The starting design was an 83-residue minibinder with four helices, set against a largely helical surface of a DNA alkylation repair enzyme from Campylobacter sputorum. The target sequence shown may be one domain of that enzyme.

Target: MNSFYDAKSEFEIRFYYVFFMKNFLNLNSLNEIFTKITQEKSDFYYVKMAISWLLCESYIIDKIKTEDFIHNKLEDKFIKSKAISKIKDSLRTR

Starting design: MRRMRMILRAFKRLKRAFRGNPEVARQSSEAIKALKKLIKAVAEGEPPEVLDRLAEEVLEKSEKVFSDPEVKRVKLKVLREEQ

Backbone model:
């Protein structure tokens, strides 16, 4: 069960990643957002989902950098698994 | 709340930087208004449905700002400008 503070925190963190993905994700911002992802301390489910979606978009922008991040630097197994699944789904439905 | 206020400061800087471009300035003002509504709604504990709707409005207004060619050239720097 989430407390009021947990629910607000989850929403705010999720919104940040969605906002970044929609407006600021490009070739020049990948390293910065990857760093923020490694610094992310929260363990919120919907934050992890937003990050996974962002990584799928990052893959479309720069395959090599995104693969390196996911396989060599990203530690969260749930985010890693979900991002890989979203990437595969994106490539199949194009 | 810190991340949303960072975004708000970025829009205020963008509005100031493009004050000579009335279209960008107006679009930035609309995004600022939408984001202030969202920040207030979060602080007041509004239901998830309200927060999601206000967040969508912020994203729509922001998209208009960041679609402008002059803004596209500087948009990452605006988010990176901080303390």
């Amino acid at each position: 069960m989430n407390s009021f503070y947990d629910a607000k925190s989850e929403f705010e963190i999720r919104f940040y990643y969605v906002f970044f993905m929609k407006n600021f994700l490009n070739l020049n911002s990948l390293n910065e957002i990857f760093t923020k992802i490694t610094q992310e301390k929260s363990d919120f489910y919907y934050v992890k989902m937003a990050i996974s979606w962002l990584l799928c978009e990052s893959y479309i922008i720069d395959k090599i950098k995104t693969e390196d991040f996911i396989h060599n630097k990203l530690e969260d197994k749930f985010i890693k698994s979900k991002a890989i699944s979203k990437i595969k789904d994106s490539l199949r439905t194009r | 709340m810190r991340r949303m206020r960072m975004i708000l400061r970025a829009f205020k800087r963008l509005k100031r930087a493009f004050r000579g471009n009335p279209e960008v300035a107006r679009q930035s003002s609309e995004a600022i208004k939408a984001l202030k509504k969202l920040i207030k709604a979060v602080a007041e504990g509004e239901p998830p449905e309200v927060l999601d709707r206000l967040a969508e409005e912020v994203l729509e207004k922001s998209e208009k700002v960041f679609s402008d060619p002059e803004v596209k050239r500087v948009k990452l720097k605006v988010l990176r400008e901080e303390q």

All structures and binding effects described here were computed rather than measured, and they may be mistaken.

The binder's first three helices gathered around the target's F11, F15 and F19, while its fourth lay along the target's F20 and F24. Salt bridges joined the binder's R3 to the target's E40, and the binder's D52 to the target's R14. Each round made one replacement in the parent sequence, meaning the best design up to that point, and was judged against it.

With A43D, in round 1, the predicted complex seemed about as tightly bound as before. In the binder's second helix, A43 had made a backbone hydrogen bond to the target's K8. Aspartate kept it and added a salt bridge, perhaps worth little because water competes for exposed charges. The parent sequence stood.

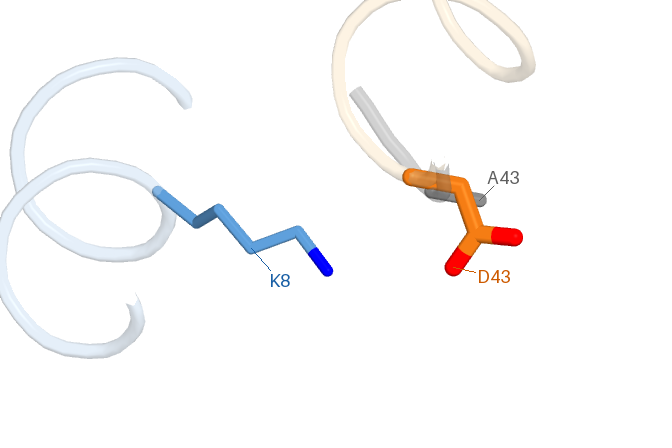
Close-up of A43D beside the target's K8, with the old side chain in gray, the new one in orange and target residues in blue. Throughout, dashed lines are the polar contacts of just the one model drawn; the text counts only contacts that most of the models share.

In round 2, the L59F variant was predicted to associate about as readily as the parent sequence, and was not kept. Leucine, in the third helix, had rested against the target's F15 and F19, and phenylalanine also reached V18 and K22. The binder's L35 met the target's F15, but its A43 lost the bond to K8. Either hydrophobic side chain apparently suited the site.

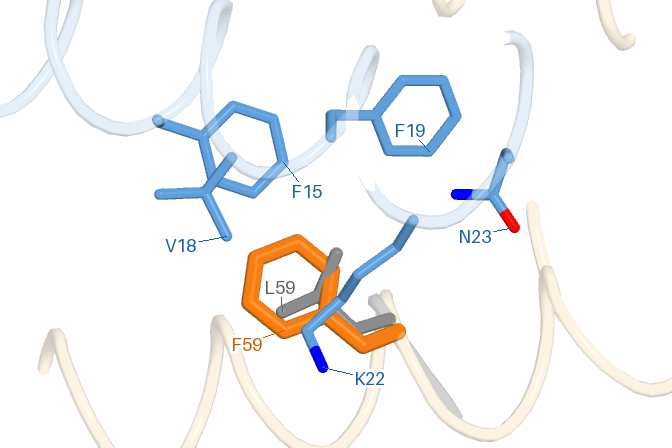
L59F with the target's F15, V18, F19, K22 and N23.

Round 3's L76F was expected to leave the binder just as able to bind, and was set aside. This fourth-helix position traded the target's N28 and S29 for F24. The binder's V78 also gained the target's F24, while its L79 lost it, suggesting that packing was redistributed rather than improved.

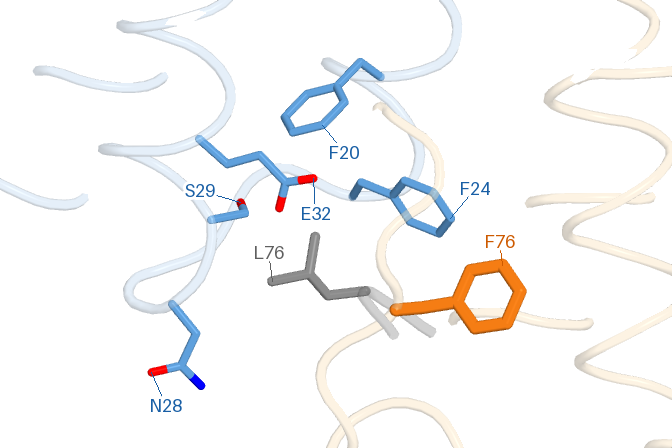
L76F with the target's F20, F24, N28, S29 and E32.

Under M4S, in round 4, the modelled interface became weaker, and the replacement was dropped. Methionine, in the first helix, had lain against the target's E12 and F15, whereas serine only grazed E12. The small, polar side chain probably left F15 less well covered. The binder's D52 also lost its salt bridge.

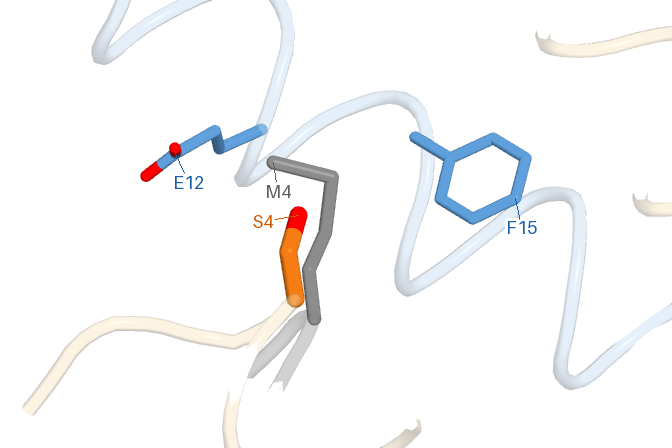
M4S with the target's E12 and F15.

With L35Y, in round 5, the complex was predicted to be more loosely bound, so leucine stayed. This second-helix residue had only brushed the target's F15, and the tyrosine variant could not be placed reliably. The larger ring may have crowded the binder's helices, but no contacts were available to confirm this.

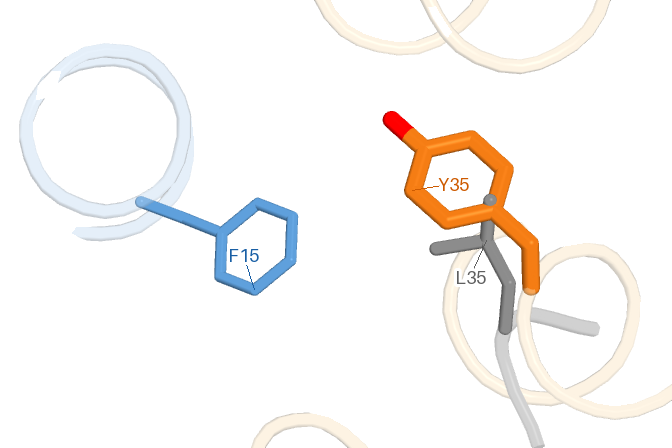
L35Y with the target's F15.

The A43L variant of round 6 was predicted to associate as readily as the parent sequence, which was retained. Leucine lost the backbone bond to the target's K8 and scarcely met that residue, while the binder's M4 gained the target's F11. Alanine, aspartate and leucine had all fared alike, suggesting a permissive position.

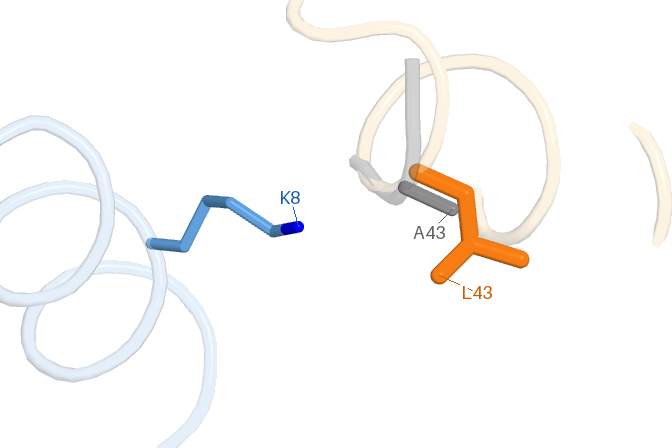
A43L with the target's K8.

Round 7's M1L was expected to leave the binder less able to bind, and was discarded. At the chain's start, leucine preserved methionine's backbone hydrogen bond and packing with the target's E12. The binder's M4 gained the target's F11 and its I7 lost the target's F15, but these shifts did not clearly explain the result.

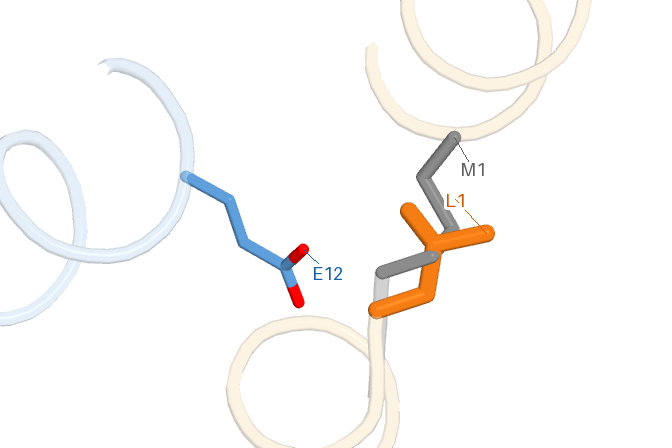
M1L with the target's E12.

Under M4F, in round 8, the modelled interface became stronger, and this variant became the parent sequence. Phenylalanine kept methionine's contacts with the target's E12 and F15, reached the target's F11, and added a backbone hydrogen bond to E12. Its broad ring probably fitted the aromatic patch better, outweighing the lost contact between the binder's S62 and the target's F19.

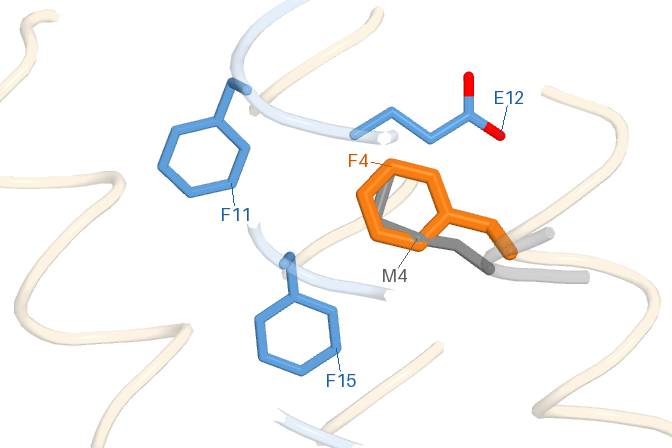
M4F with the target's F11, E12 and F15.

With L76Q, in round 9, the predicted complex seemed more tightly bound, and the replacement was carried forward alongside M4F. In the parent sequence, L76 no longer had a consistent partner on the target. Glutamine formed a hydrogen bond to the backbone of the target's F24. An amide can engage exposed backbone as leucine and phenylalanine cannot, which plausibly explained the gain.

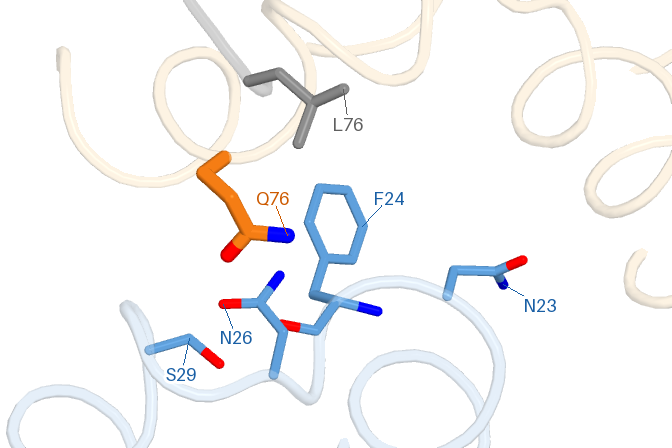
L76Q with the target's N23, F24, N26 and S29, the old binder overlaid on the new pose.

In round 10, the L79K variant was predicted to associate less readily, and was rejected. Leucine, in the fourth helix, had nestled against the target's F20 and F24, but lysine found no lasting contact, probably because its charge was unwelcome there. The binder's M6 and F66 lost the target's Y16 and F19, respectively, and the new Q76 bond disappeared.

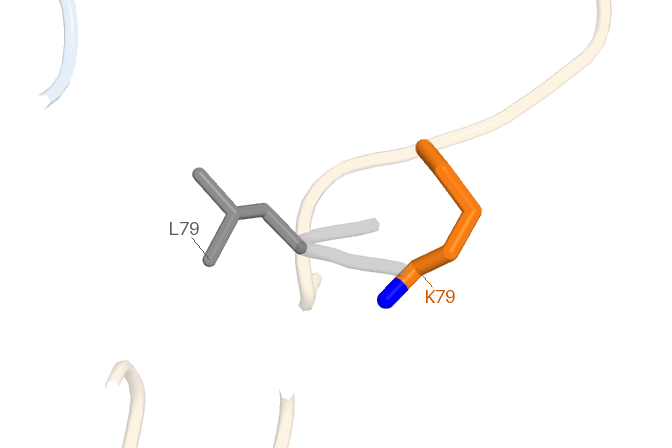
L79K, with the old binder overlaid on the new pose and no target residue near enough to draw.

Round 11's L59K was expected to leave the binder far less able to bind, and was not adopted. Where leucine had covered the target's F15 and F19, lysine gave no dependable arrangement of the complex. The likely cause was the cost of stripping water from a charge between aromatic rings.

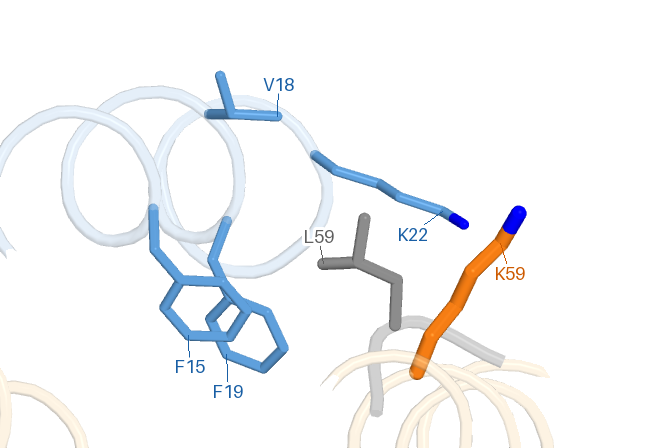
L59K with the target's F15, V18, F19 and K22.

Under V58T, in round 12, the modelled interface became neither stronger nor weaker, and valine stayed. Both third-helix side chains touched the target's F15. Threonine has nearly the branched shape of valine, which apparently sufficed despite its hydroxyl group.

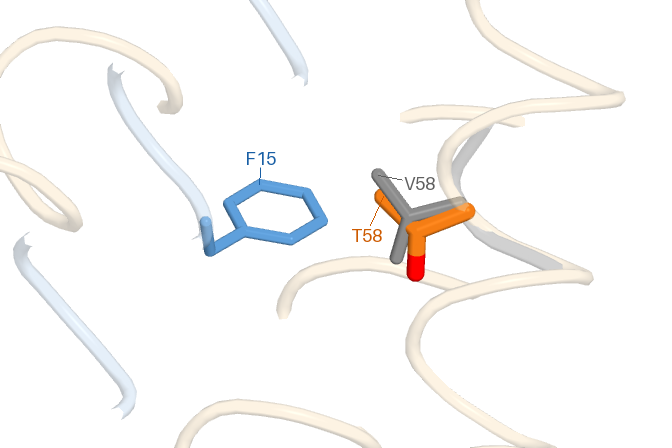
V58T with the target's F15.

With L59P, in round 13, the complex was predicted to be much more loosely bound, and the parent sequence stood. Leucine's contacts with the target's F15 and F19 gave way to an uncertain pose. Proline lacks the backbone NH that a helix needs, so it probably distorted the third helix as well as removing hydrophobic bulk.

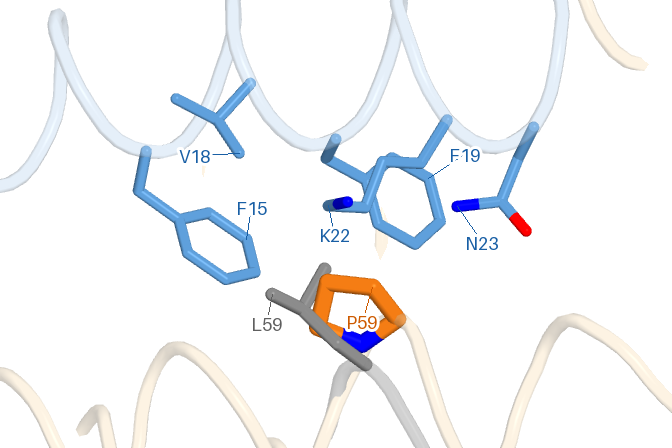
L59P with the target's F15, V18, F19, K22 and N23.

The L79V variant of round 14 was predicted to associate less readily, and was set aside. Valine still touched the target's F20 and F24, but the binder's F66 lost the target's F19, and Q76 lost its hydrogen bond. Being hydrophobic was apparently not enough, and leucine's longer reach may have seated the helix better.

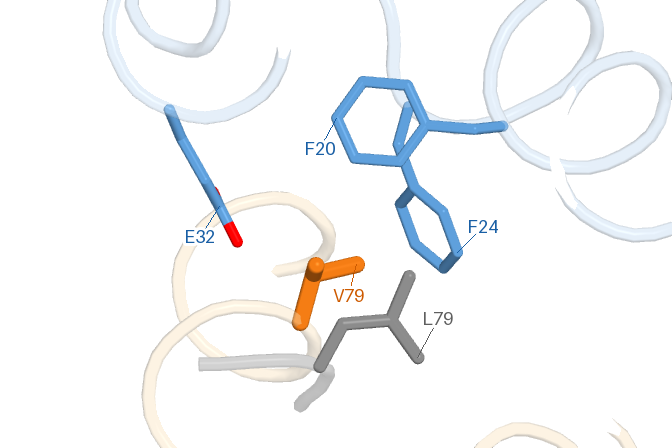
L79V with the target's F20, F24 and E32.

Round 15's F4K was expected to leave the binder much less able to bind, so phenylalanine remained. Its ring had lain against the target's F11, E12 and F15, whereas the lysine variant had no trustworthy placement. Although lysine might have paired with E12, this result and M4S suggested that covering the aromatic rings mattered more.

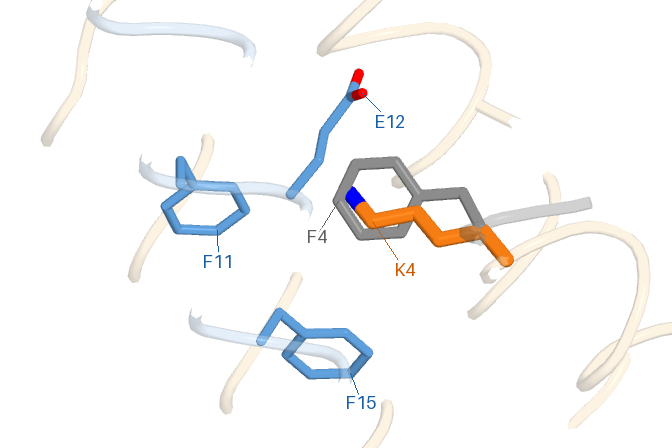
The binder's F4K with the target's F11, E12 and F15.

Under A55D, in round 16, the modelled interface became far weaker, and the replacement was dropped. Alanine, in the third helix, had touched the target's F15, and aspartate touched both F11 and F15 of the target. This wider contact probably buried a carboxylate against nonpolar rings, with no partner to offset its charge.

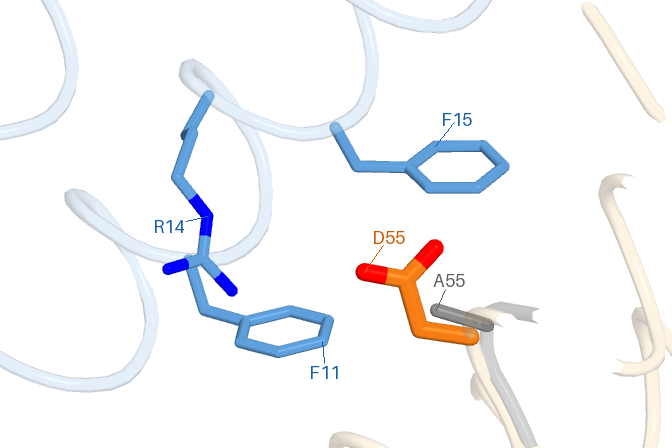
A55D with the target's F11, R14 and F15.

With Q83I, in round 17, the predicted complex seemed more tightly bound, and the replacement joined the parent sequence. The terminal glutamine had held no persistent contact. Isoleucine settled against the target's Y16, F20 and F24, with backbone hydrogen bonds to Y16 and K36, and probably anchored the tail in this hydrophobic patch. The binder's Q76 shifted its bond to the backbone of the target's N28, and its M6 lost the target's Y16.

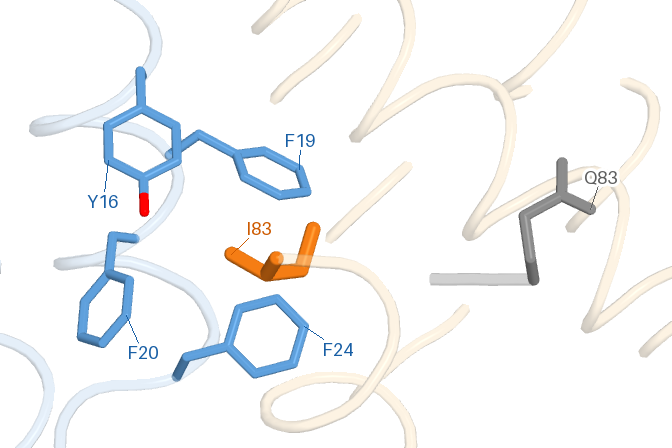
Q83I with the target's Y16, F19, F20 and F24, the old binder overlaid on the new pose.

In round 18, the R80H variant was predicted to associate about as readily as the parent sequence, and was not kept. Arginine, in the fourth helix, had only skimmed the target's E32, while histidine leaned against it and formed a hydrogen bond. That bond may simply have replaced one with water.

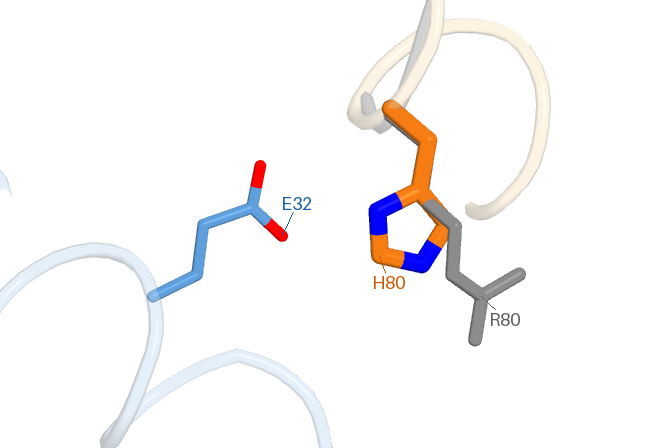
R80H with the target's E32.

L79K, repeated in round 19 on the newer parent sequence, was expected to leave the binder far less able to bind, and was rejected. Leucine now met the target's S29 and E32 as well as F20 and F24, and lysine held none of them steadily. The binder's Q76 lost its bond and its L59 lost the target's V18. The penalty was larger than before, perhaps because leucine had become more enclosed.

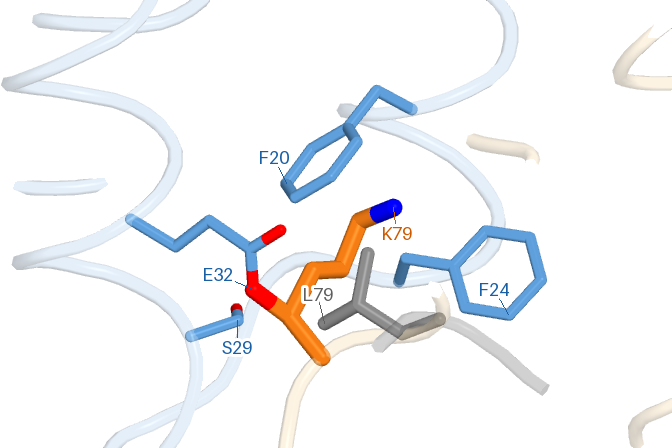
L79K with the target's F20, F24, S29 and E32.

The best design overall carried M4F, L76Q and Q83I, and was predicted to bind far better than the starting design.

Final design: MRRFRMILRAFKRLKRAFRGNPEVARQSSEAIKALKKLIKAVAEGEPPEVLDRLAEEVLEKSEKVFSDPEVKRVKQKVLREEI

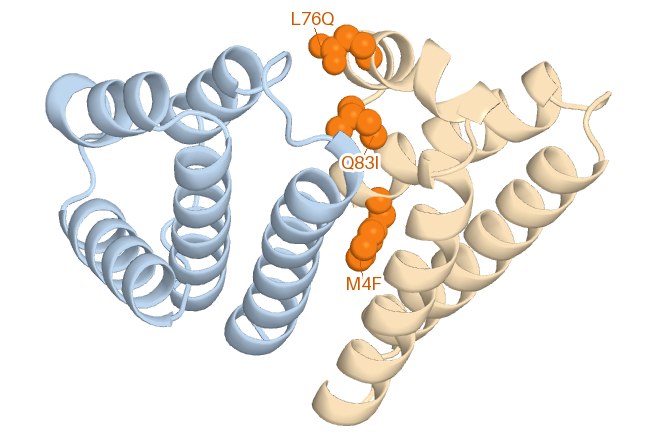
The final complex, with the target in pale blue, the binder in pale orange and the side chains that differ from the start as orange spheres.

The predictions favored a binder that covered the target's aromatic surface with well-fitted nonpolar side chains. Around the target's F11, F15 and F19, that meant phenylalanine at binder position 4, alanine at 55, and leucine or phenylalanine at 59, with valine or threonine serving equally at 58. Around the target's Y16, F20 and F24, it meant leucine at binder position 79 and isoleucine at 83. Among polar additions, they favored glutamine at 76, which could reach target backbone, whereas new bonds from positions 43 and 80 to the target's charged side chains brought no clear gain.

Above all, the predictions argued against charges at binder positions 4, 55, 59 and 79, and against proline at 59. They also disfavored smaller side chains at 4 and 79, tyrosine at 35 and, for less evident reasons, leucine at 1.